Biochemist: The target is an anti-sigma factor antagonist from an Armatimonadota bacterium, possibly just one domain: MNLRVEVDRDMPSPEMVIVRVEGEVDVYTSPRLKQEIVEQLNDGKTRIIVDLNSVEYLDSTALGVLIGGLKRARERGGDLQLICNNARILRIFEITGLTRIFQIHRSREEALAAPR

The binder is a nanobody, numbered sequentially rather than by an antibody scheme: QVQLVQSGGGLVQAGGSLRLSCAASVRIPRILVMGWYRQAPGKQRELVADIFGGDFTDYADSGKGRFTISRDNAKNTVYLQMNRLKPEDTAVYYCHALSSRSRGQLAWGQGTQVTVSS

The two are predicted to dock like this:
Amino acid sequence: MNLRVEVDRDMPSPEMVIVRVEGEVDVYTSPRLKQEIVEQLNDGKTRIIVDLNSVEYLDSTALGVLIGGLKRARERGGDLQLICNNARILRIFEITGLTRIFQIHRSREEALAAPR
Amino acid sequence: QVQLVQSGGGLVQAGGSLRLSCAASVRIPRILVMGWYRQAPGKQRELVADIFGGDFTDYADSGKGRFTISRDNAKNTVYLQMNRLKPEDTAVYYCHALSSRSRGQLAWGQGTQVTVSS
């Protein structure tokens, strides 16, 4: 398995959760990330923060999962935000223009300090 | 506010083809994600295809290999070419968009019926 997904619910507010992702997110592994995002939304989390700092690879299927998660969160009046300080991964979001729809923080501290 | 106007649905025999169109009220470069969902009778709405970041695409398994999403920036229009249609593809198809100007609210087209007869 080249993907690990960990959930951190120790957050300043009950609607927040950080989903930490490690490894490679591609067509074979992205269903696990999708399932976790859907489960957190169903559990009442409306501000989902996906931590990508340990991700080594994303393909278009992975971007689709993140976009789908954003759509689901926005339908519930919430948001899906990202943590990423990896220049290679950030470049993917820049090239696709997705930096304009995702709020991307460089660290957990930055994400937790940010206003909504 | 992004407004989306759909066209191109209808009735077709199994094995046939249709092309769906979705025209946007703003230029496509300001629309960062566009695509289609569909809702069949008795089922939940599901993704069909997205196009984003120029030419990146994401397809649901149900239409992969048969459906192609594309765009024409000069016309502010996104197309879904559907080939080798099956009765299982019968649904209302909804275009959607995310733009940089909205606070992430989804824009939706009015819906178009696609009916595939056996």

How does it sit?

Structural biologist: Every structure and outcome here is a computed prediction, not a measurement. The binder's Tyr37, His96, Leu98 and Leu106 surround Lys71 on a target helix, and its Asp50 forms a salt bridge with that lysine. The binder's Val33 and Phe52 cover the target's Ile67, while its Arg45 pairs with the target's Glu75.

Biochemist: The first trial swaps the binder's phenylalanine 56 to arginine. What happens?

Structural biologist: This CDR2 ring rests on the target's Ser60 and Thr96. The swap is expected to make little difference, so it is dropped. Arginine keeps the Thr96 contact, suggesting the ring is dispensable.

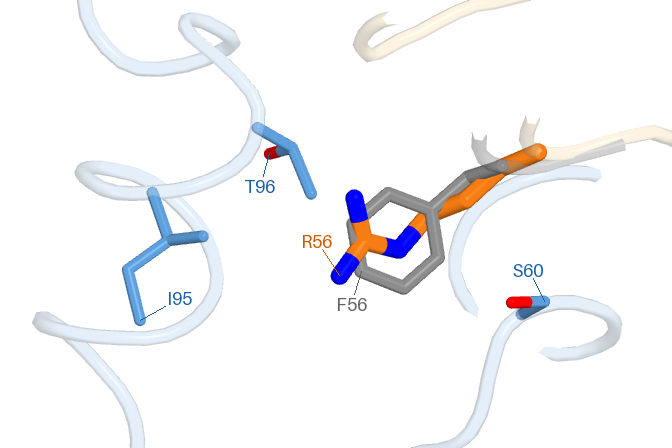
Phenylalanine 56 to arginine near the target's Ser60 and Thr96, with the old side chain gray, the new one orange and target residues blue. Here and below, any dashes link polar atoms that lie close in one sampled model; the text goes by what most predictions agree on, which may be fewer bonds.

Biochemist: And arginine 103 to lysine, in CDR3?

Structural biologist: The arginine only grazes the target's Arg74. No real change is expected, and arginine stays. Lysine keeps the charge and merely brushes the target's Arg74 and Arg116.

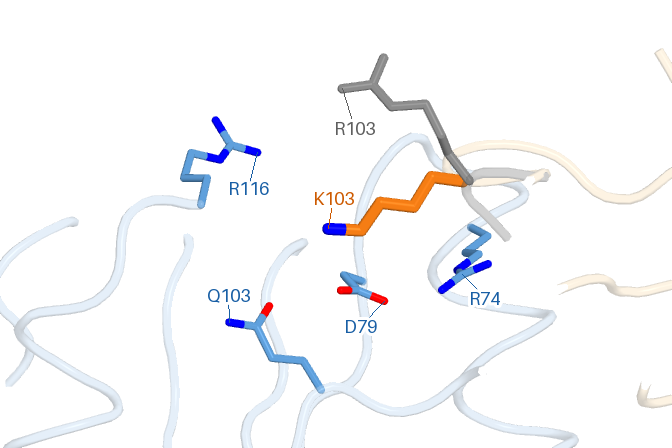
Arginine 103 to lysine near the target's Arg74 and Arg116.

Biochemist: What about aspartate 58 to serine with arginine 103 to tyrosine?

Structural biologist: Asp58, in CDR2, lies against the target's Gly64, and Arg103 is peripheral. The pair is expected to hurt. No reliable binding position emerges, and either swap could be responsible.

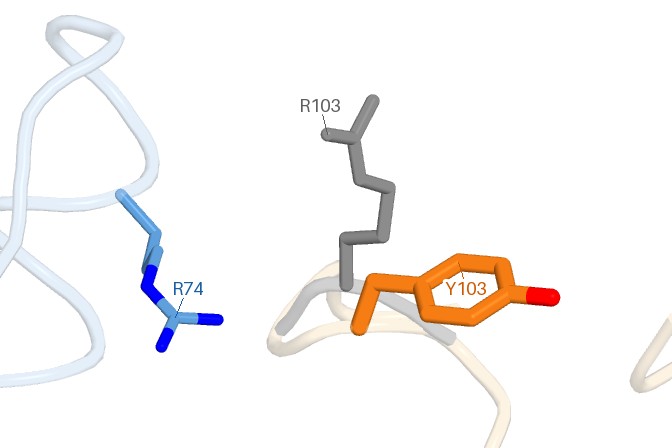
Arginine 103 to tyrosine, overlaid on the earlier pose beside the target's Arg74.

Biochemist: Phenylalanine 52 to leucine, together with arginine 103 to glycine?

Structural biologist: Phe52, also in CDR2, covers the target's Leu63 and Ile67, while Arg103 skims its Arg74. These are expected to hurt badly, leaving the placement uncertain. Lost hydrophobic cover or a floppier CDR3 might explain it.

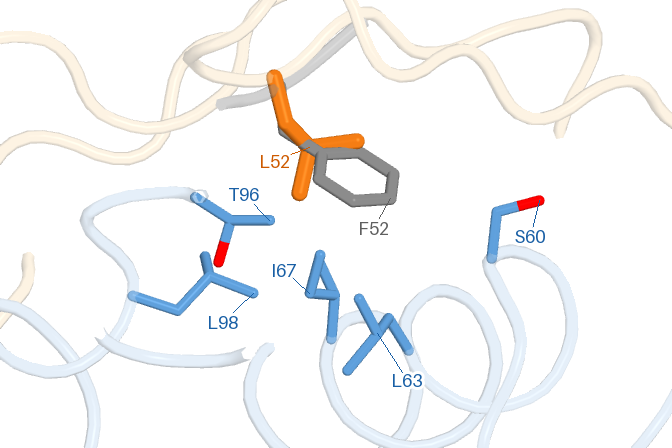
Phenylalanine 52 to leucine, overlaid on the earlier pose near the target's Leu63 and Ile67.

Biochemist: And phenylalanine 52 to isoleucine, alone?

Structural biologist: Replacing that same ring on Leu63 and Ile67 is expected to hurt. Isoleucine touches the target's Ile67 and Leu98 but loses Leu63, and the binder's Leu106 leaves the target's Lys71. A broad ring probably fits this surface better than a branched chain.

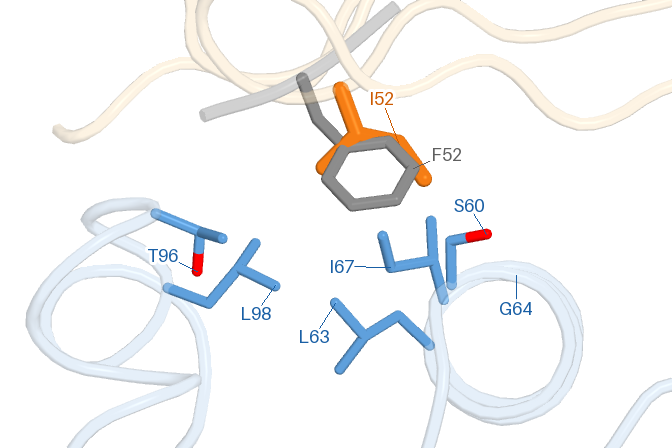
Isoleucine replacing phenylalanine 52 near the target's Leu63, Ile67 and Leu98.

Biochemist: What does aspartate 55 to glycine do?

Structural biologist: This CDR2 aspartate has no lasting contact with the target. The swap is expected to help, and it enters the working design. Glycine makes no contact either, but the pose shifts: the binder's Leu32 moves from the target's Arg100 to the target's Leu98, and the binder's Val33 reaches the target's Lys71, which now hydrogen-bonds to the binder's Tyr37. Perhaps glycine lets the loop turn more easily.

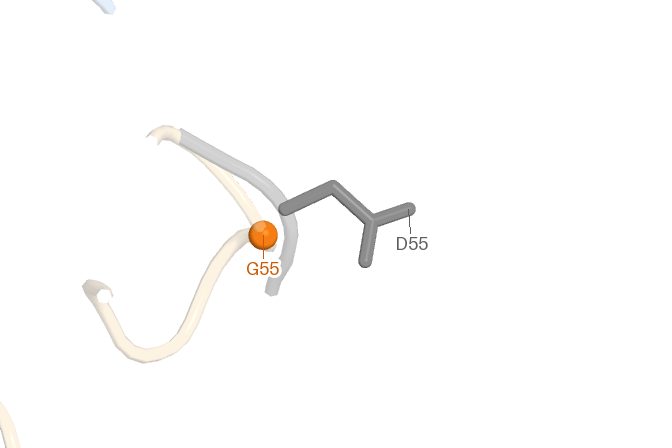
Aspartate 55 to glycine, with the old binder overlaid on the new pose and no target residue near enough to draw.

Biochemist: Next, isoleucine 31 to tyrosine plus leucine 106 to alanine?

Structural biologist: Ile31, in CDR1, makes no consistent contact, whereas Leu106, in CDR3, lies across the target's Lys71, Arg74 and Glu75. Together they are expected to hurt greatly, with no dependable pose. Alanine may be too short to cover those side chains, though the tyrosine could contribute.

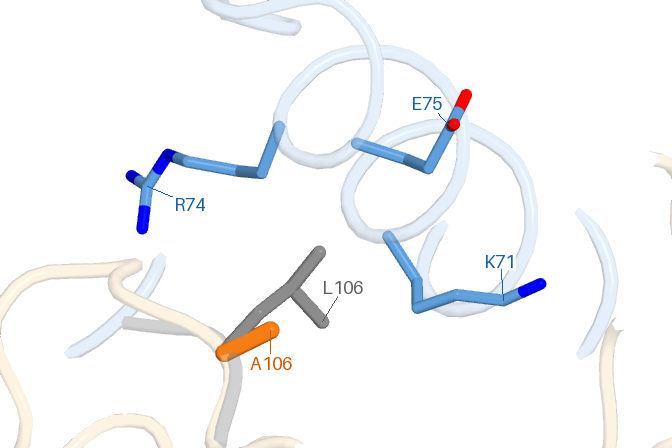
Leucine 106 to alanine, overlaid on the earlier pose by the target's Lys71, Arg74 and Glu75.

Biochemist: Glycine 104 to phenylalanine?

Structural biologist: This CDR3 glycine hydrogen-bonds through its backbone to the target's Arg74. Phenylalanine is expected to hurt severely, and the binder finds no convincing position. The loop may need glycine's small size or backbone freedom.

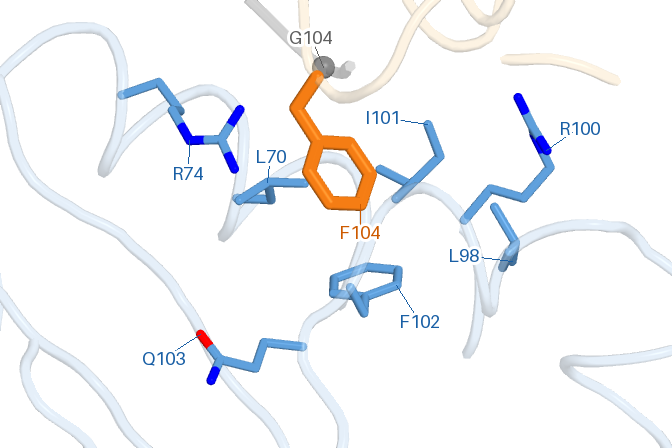
Glycine 104 to phenylalanine, overlaid on the earlier pose near the target's Arg74 and Ile101.

Biochemist: How about leucine 106 to methionine?

Structural biologist: Leucine spans the target's Lys71, Arg74 and Glu75, and the swap is expected to hurt. Methionine holds only Lys71. Leucine's fork probably covers the greasy stems of those charged residues better than an unbranched chain.

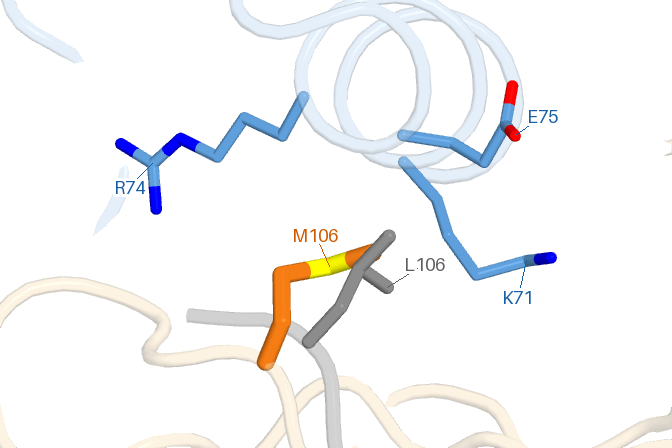
Leucine 106 to methionine beside the target's Lys71, Arg74 and Glu75.

Biochemist: And the binder's leucine 98 to glutamate?

Structural biologist: That CDR3 leucine nestles against the target's Leu70 and Lys71. Expect this to hurt a great deal. No trustworthy pose remains, plausibly because burying a charge against Leu70 is costly.

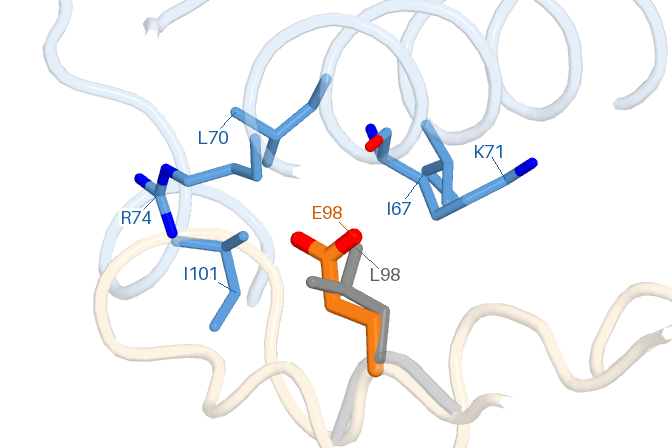
Leucine 98 to glutamate, overlaid on the earlier pose near the target's Leu70 and Lys71.

Biochemist: Leucine 106 to aspartate?

Structural biologist: Again the leucine starts on the target's Lys71, Arg74 and Glu75. Aspartate is expected to hurt heavily, leaving the complex unresolved. Despite the positive charges nearby, the spot seems to need hydrophobic cover, and Glu75 may repel an acid.

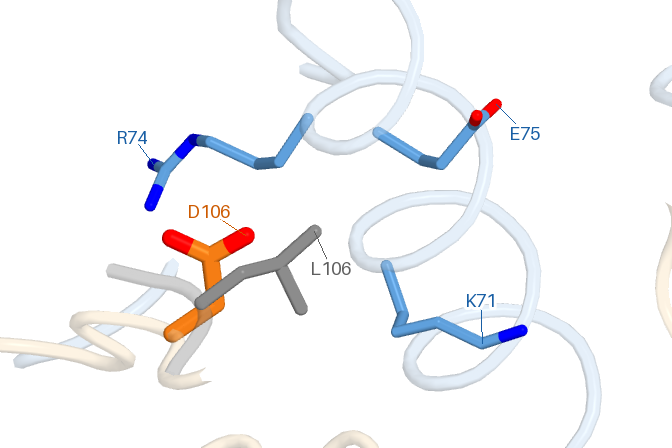
Leucine 106 to aspartate, overlaid on the earlier pose by the target's Lys71, Arg74 and Glu75.

Biochemist: What of histidine 96 to tyrosine?

Structural biologist: His96, in CDR3, presses on the target's Lys71. This is expected to hurt sharply. The binder cannot be placed with confidence, perhaps because the larger ring crowds the lysine's pocket.

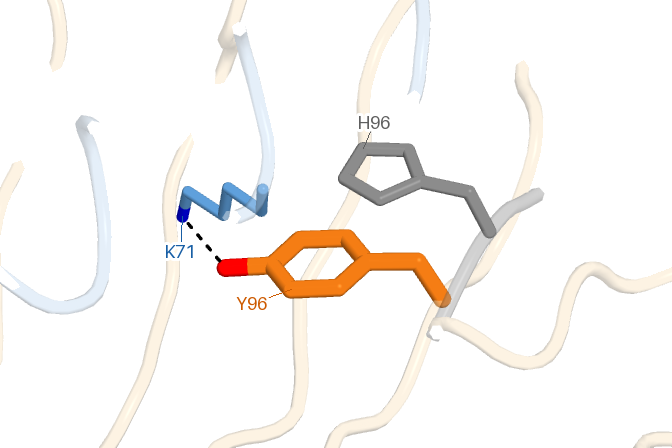
Histidine 96 to tyrosine beside the target's Lys71.

Biochemist: Aspartate 58 to asparagine, with serine 99 to histidine?

Structural biologist: Asp58 now forms salt bridges with the target's Lys34 and Arg72, and Ser99, in CDR3, skims its Ile101. The combination is expected to hurt considerably. Asparagine just rests on the target's Gly64, histidine still skims Ile101, and the pose shifts, undoing the contacts gained with Gly55. The lost charge is the likelier cause, though it isn't isolated.

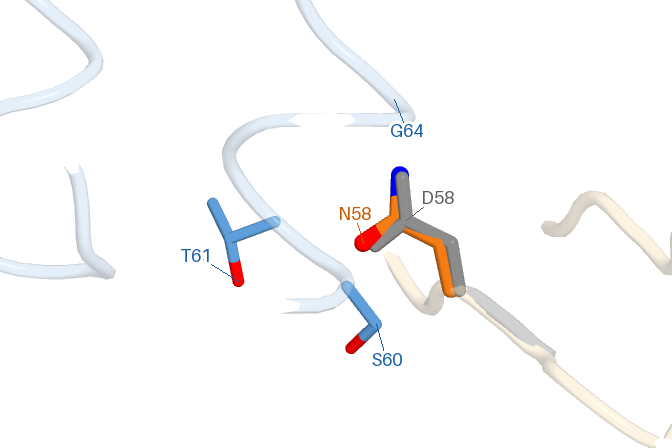
Aspartate 58 to asparagine near the target's Thr61 and Gly64, with the old binder overlaid on the new pose.

Biochemist: Serine 99 to asparagine and leucine 106 to phenylalanine?

Structural biologist: Ser99 hardly meets the target's Ile101, while Leu106 covers its Lys71, Arg74 and Glu75. This pair is expected to hurt markedly, and no clear pose forms. The ring may be too bulky, but asparagine could share the blame.

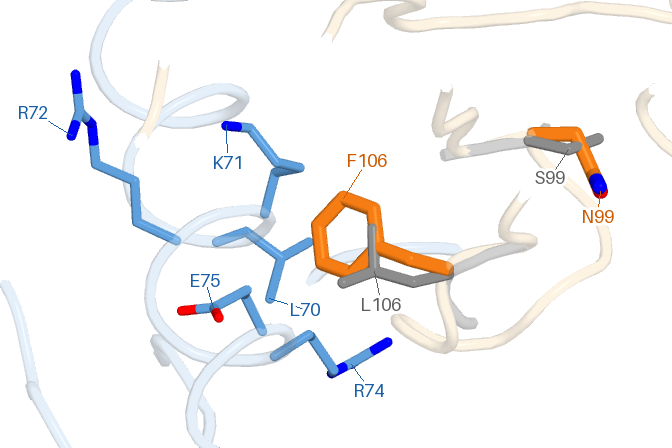
Leucine 106 to phenylalanine and serine 99 to asparagine, overlaid on the earlier pose near the target's Lys71, Arg74 and Glu75.

Biochemist: Leucine 32 to phenylalanine, plus glutamine 105 to glutamate?

Structural biologist: Leu32, in CDR1, touches the target's Leu98 and Ile101, and Gln105, in CDR3, grazes its Arg74. They are expected to help, and both join the working design. Phenylalanine extends to the target's Ile67 and Gly97 too, probably filling that hydrophobic patch better, while glutamate still only grazes Arg74. The binder's Arg45 also gains a hydrogen bond to the backbone of the target's Glu75.

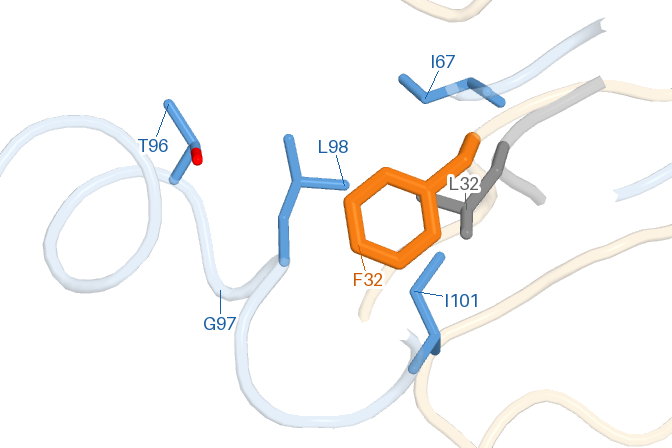
Leucine 32 to phenylalanine among the target's Ile67, Gly97, Leu98 and Ile101.

Biochemist: Suppose phenylalanine 32 goes to leucine while Glu105 stays?

Structural biologist: The ring covers the target's Ile67, Gly97, Leu98 and Ile101, and removing it is expected to hurt. Leucine retains only Ile101, and the binder's Arg30 and Arg45 lose their hydrogen bonds to the target's backbone. So the ring itself appears to matter.

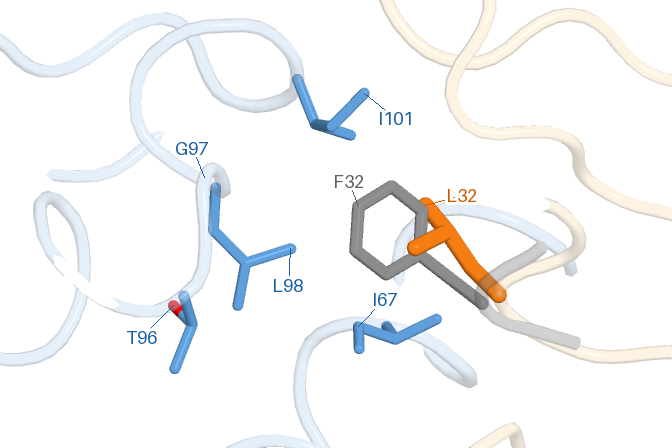
Phenylalanine 32 to leucine near the target's Ile67, Leu98 and Ile101.

Biochemist: And phenylalanine 56 to aspartate?

Structural biologist: By now Phe56 has no stable contact. Aspartate is expected to help and is carried into the working design. It only brushes the target's Thr61, and the binder's Arg103 loses a backbone hydrogen bond to the target's Arg74, so the contacts don't explain the gain.

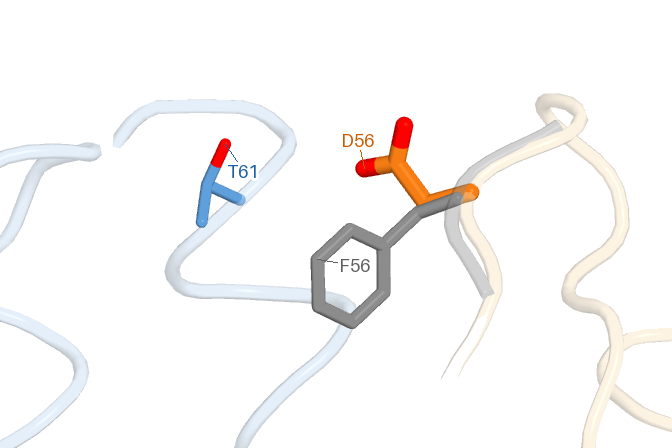
Phenylalanine 56 to aspartate beside the target's Thr61.

Biochemist: Glycine 104 to arginine?

Structural biologist: The glycine's backbone still bonds to the target's Arg74. Arginine is expected to hurt substantially. It keeps that bond, pairs with the target's Asp79 and engages its Ile101, but the pose shifts and the binder's Arg45 loosens its hold on the target's Glu75. As with phenylalanine, a large side chain seems to disturb the fit.

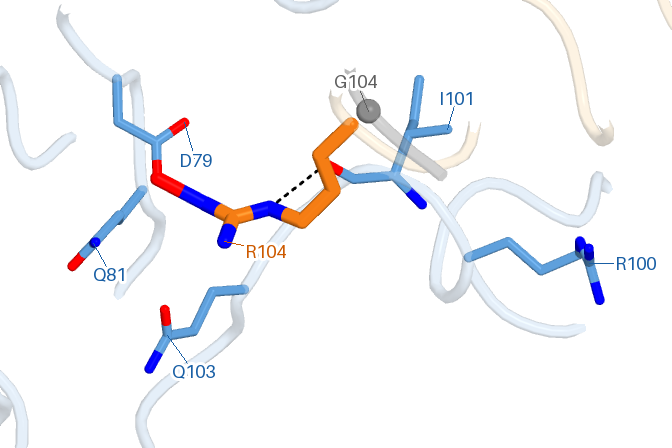
Glycine 104 to arginine near the target's Asp79 and Ile101.

Biochemist: Valine 33 to alanine?

Structural biologist: Val33, in CDR1, sits on the target's Ile67 and Lys71. Trimming it is expected to hurt a lot. Alanine no longer reaches Ile67, probably leaving a gap that hydrogen bonds gained elsewhere cannot offset.

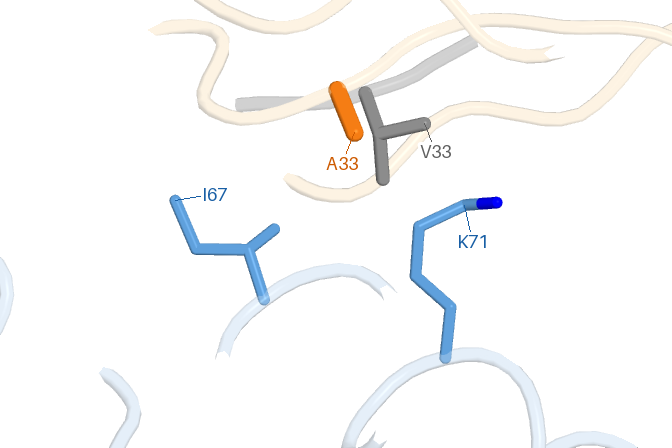
Valine 33 to alanine by the target's Ile67 and Lys71.

Biochemist: Which design comes out best?

Structural biologist: The working design with Phe32, Gly55, Asp56 and Glu105, predicted to be far better than the start, with a confidently modelled interface: QVQLVQSGGGLVQAGGSLRLSCAASVRIPRIFVMGWYRQAPGKQRELVADIFGGGDTDYADSGKGRFTISRDNAKNTVYLQMNRLKPEDTAVYYCHALSSRSRGELAWGQGTQVTVSS

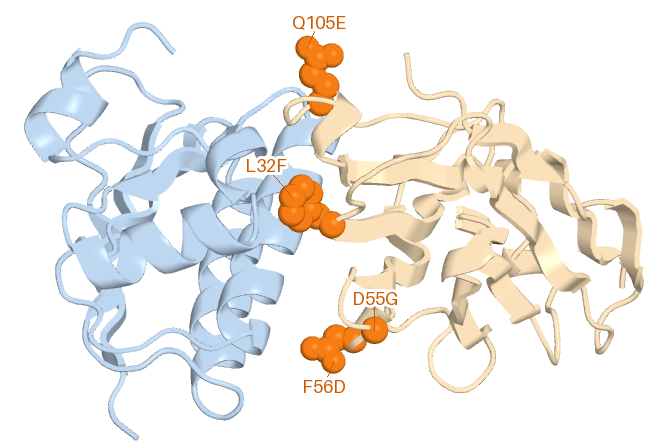
The final complex, with the target pale blue, the binder pale orange and the changed side chains as orange spheres.

Biochemist: So what does this target want from a binder?

Structural biologist: The predictions favor enclosing the target's Lys71, with the binder's Asp50 supplying charge, Tyr37 a hydrogen bond, and His96, Leu98 and Leu106 snug packing. The hydrophobic surface around the target's Ile67 is best covered by aromatic rings at binder positions 32 and 52, with valine at 33.

Around that core, the favored design pairs the binder's Asp58 with the target's Lys34 and Arg72, and the binder's Arg45 with the target's Glu75. Glycine suits binder positions 55 and 104, and aspartate suits 56.

In the binder, the predictions argue against acids at 98 or 106, methionine at 106, added bulk at 96 or 104, and smaller side chains at 32, 33 or 52.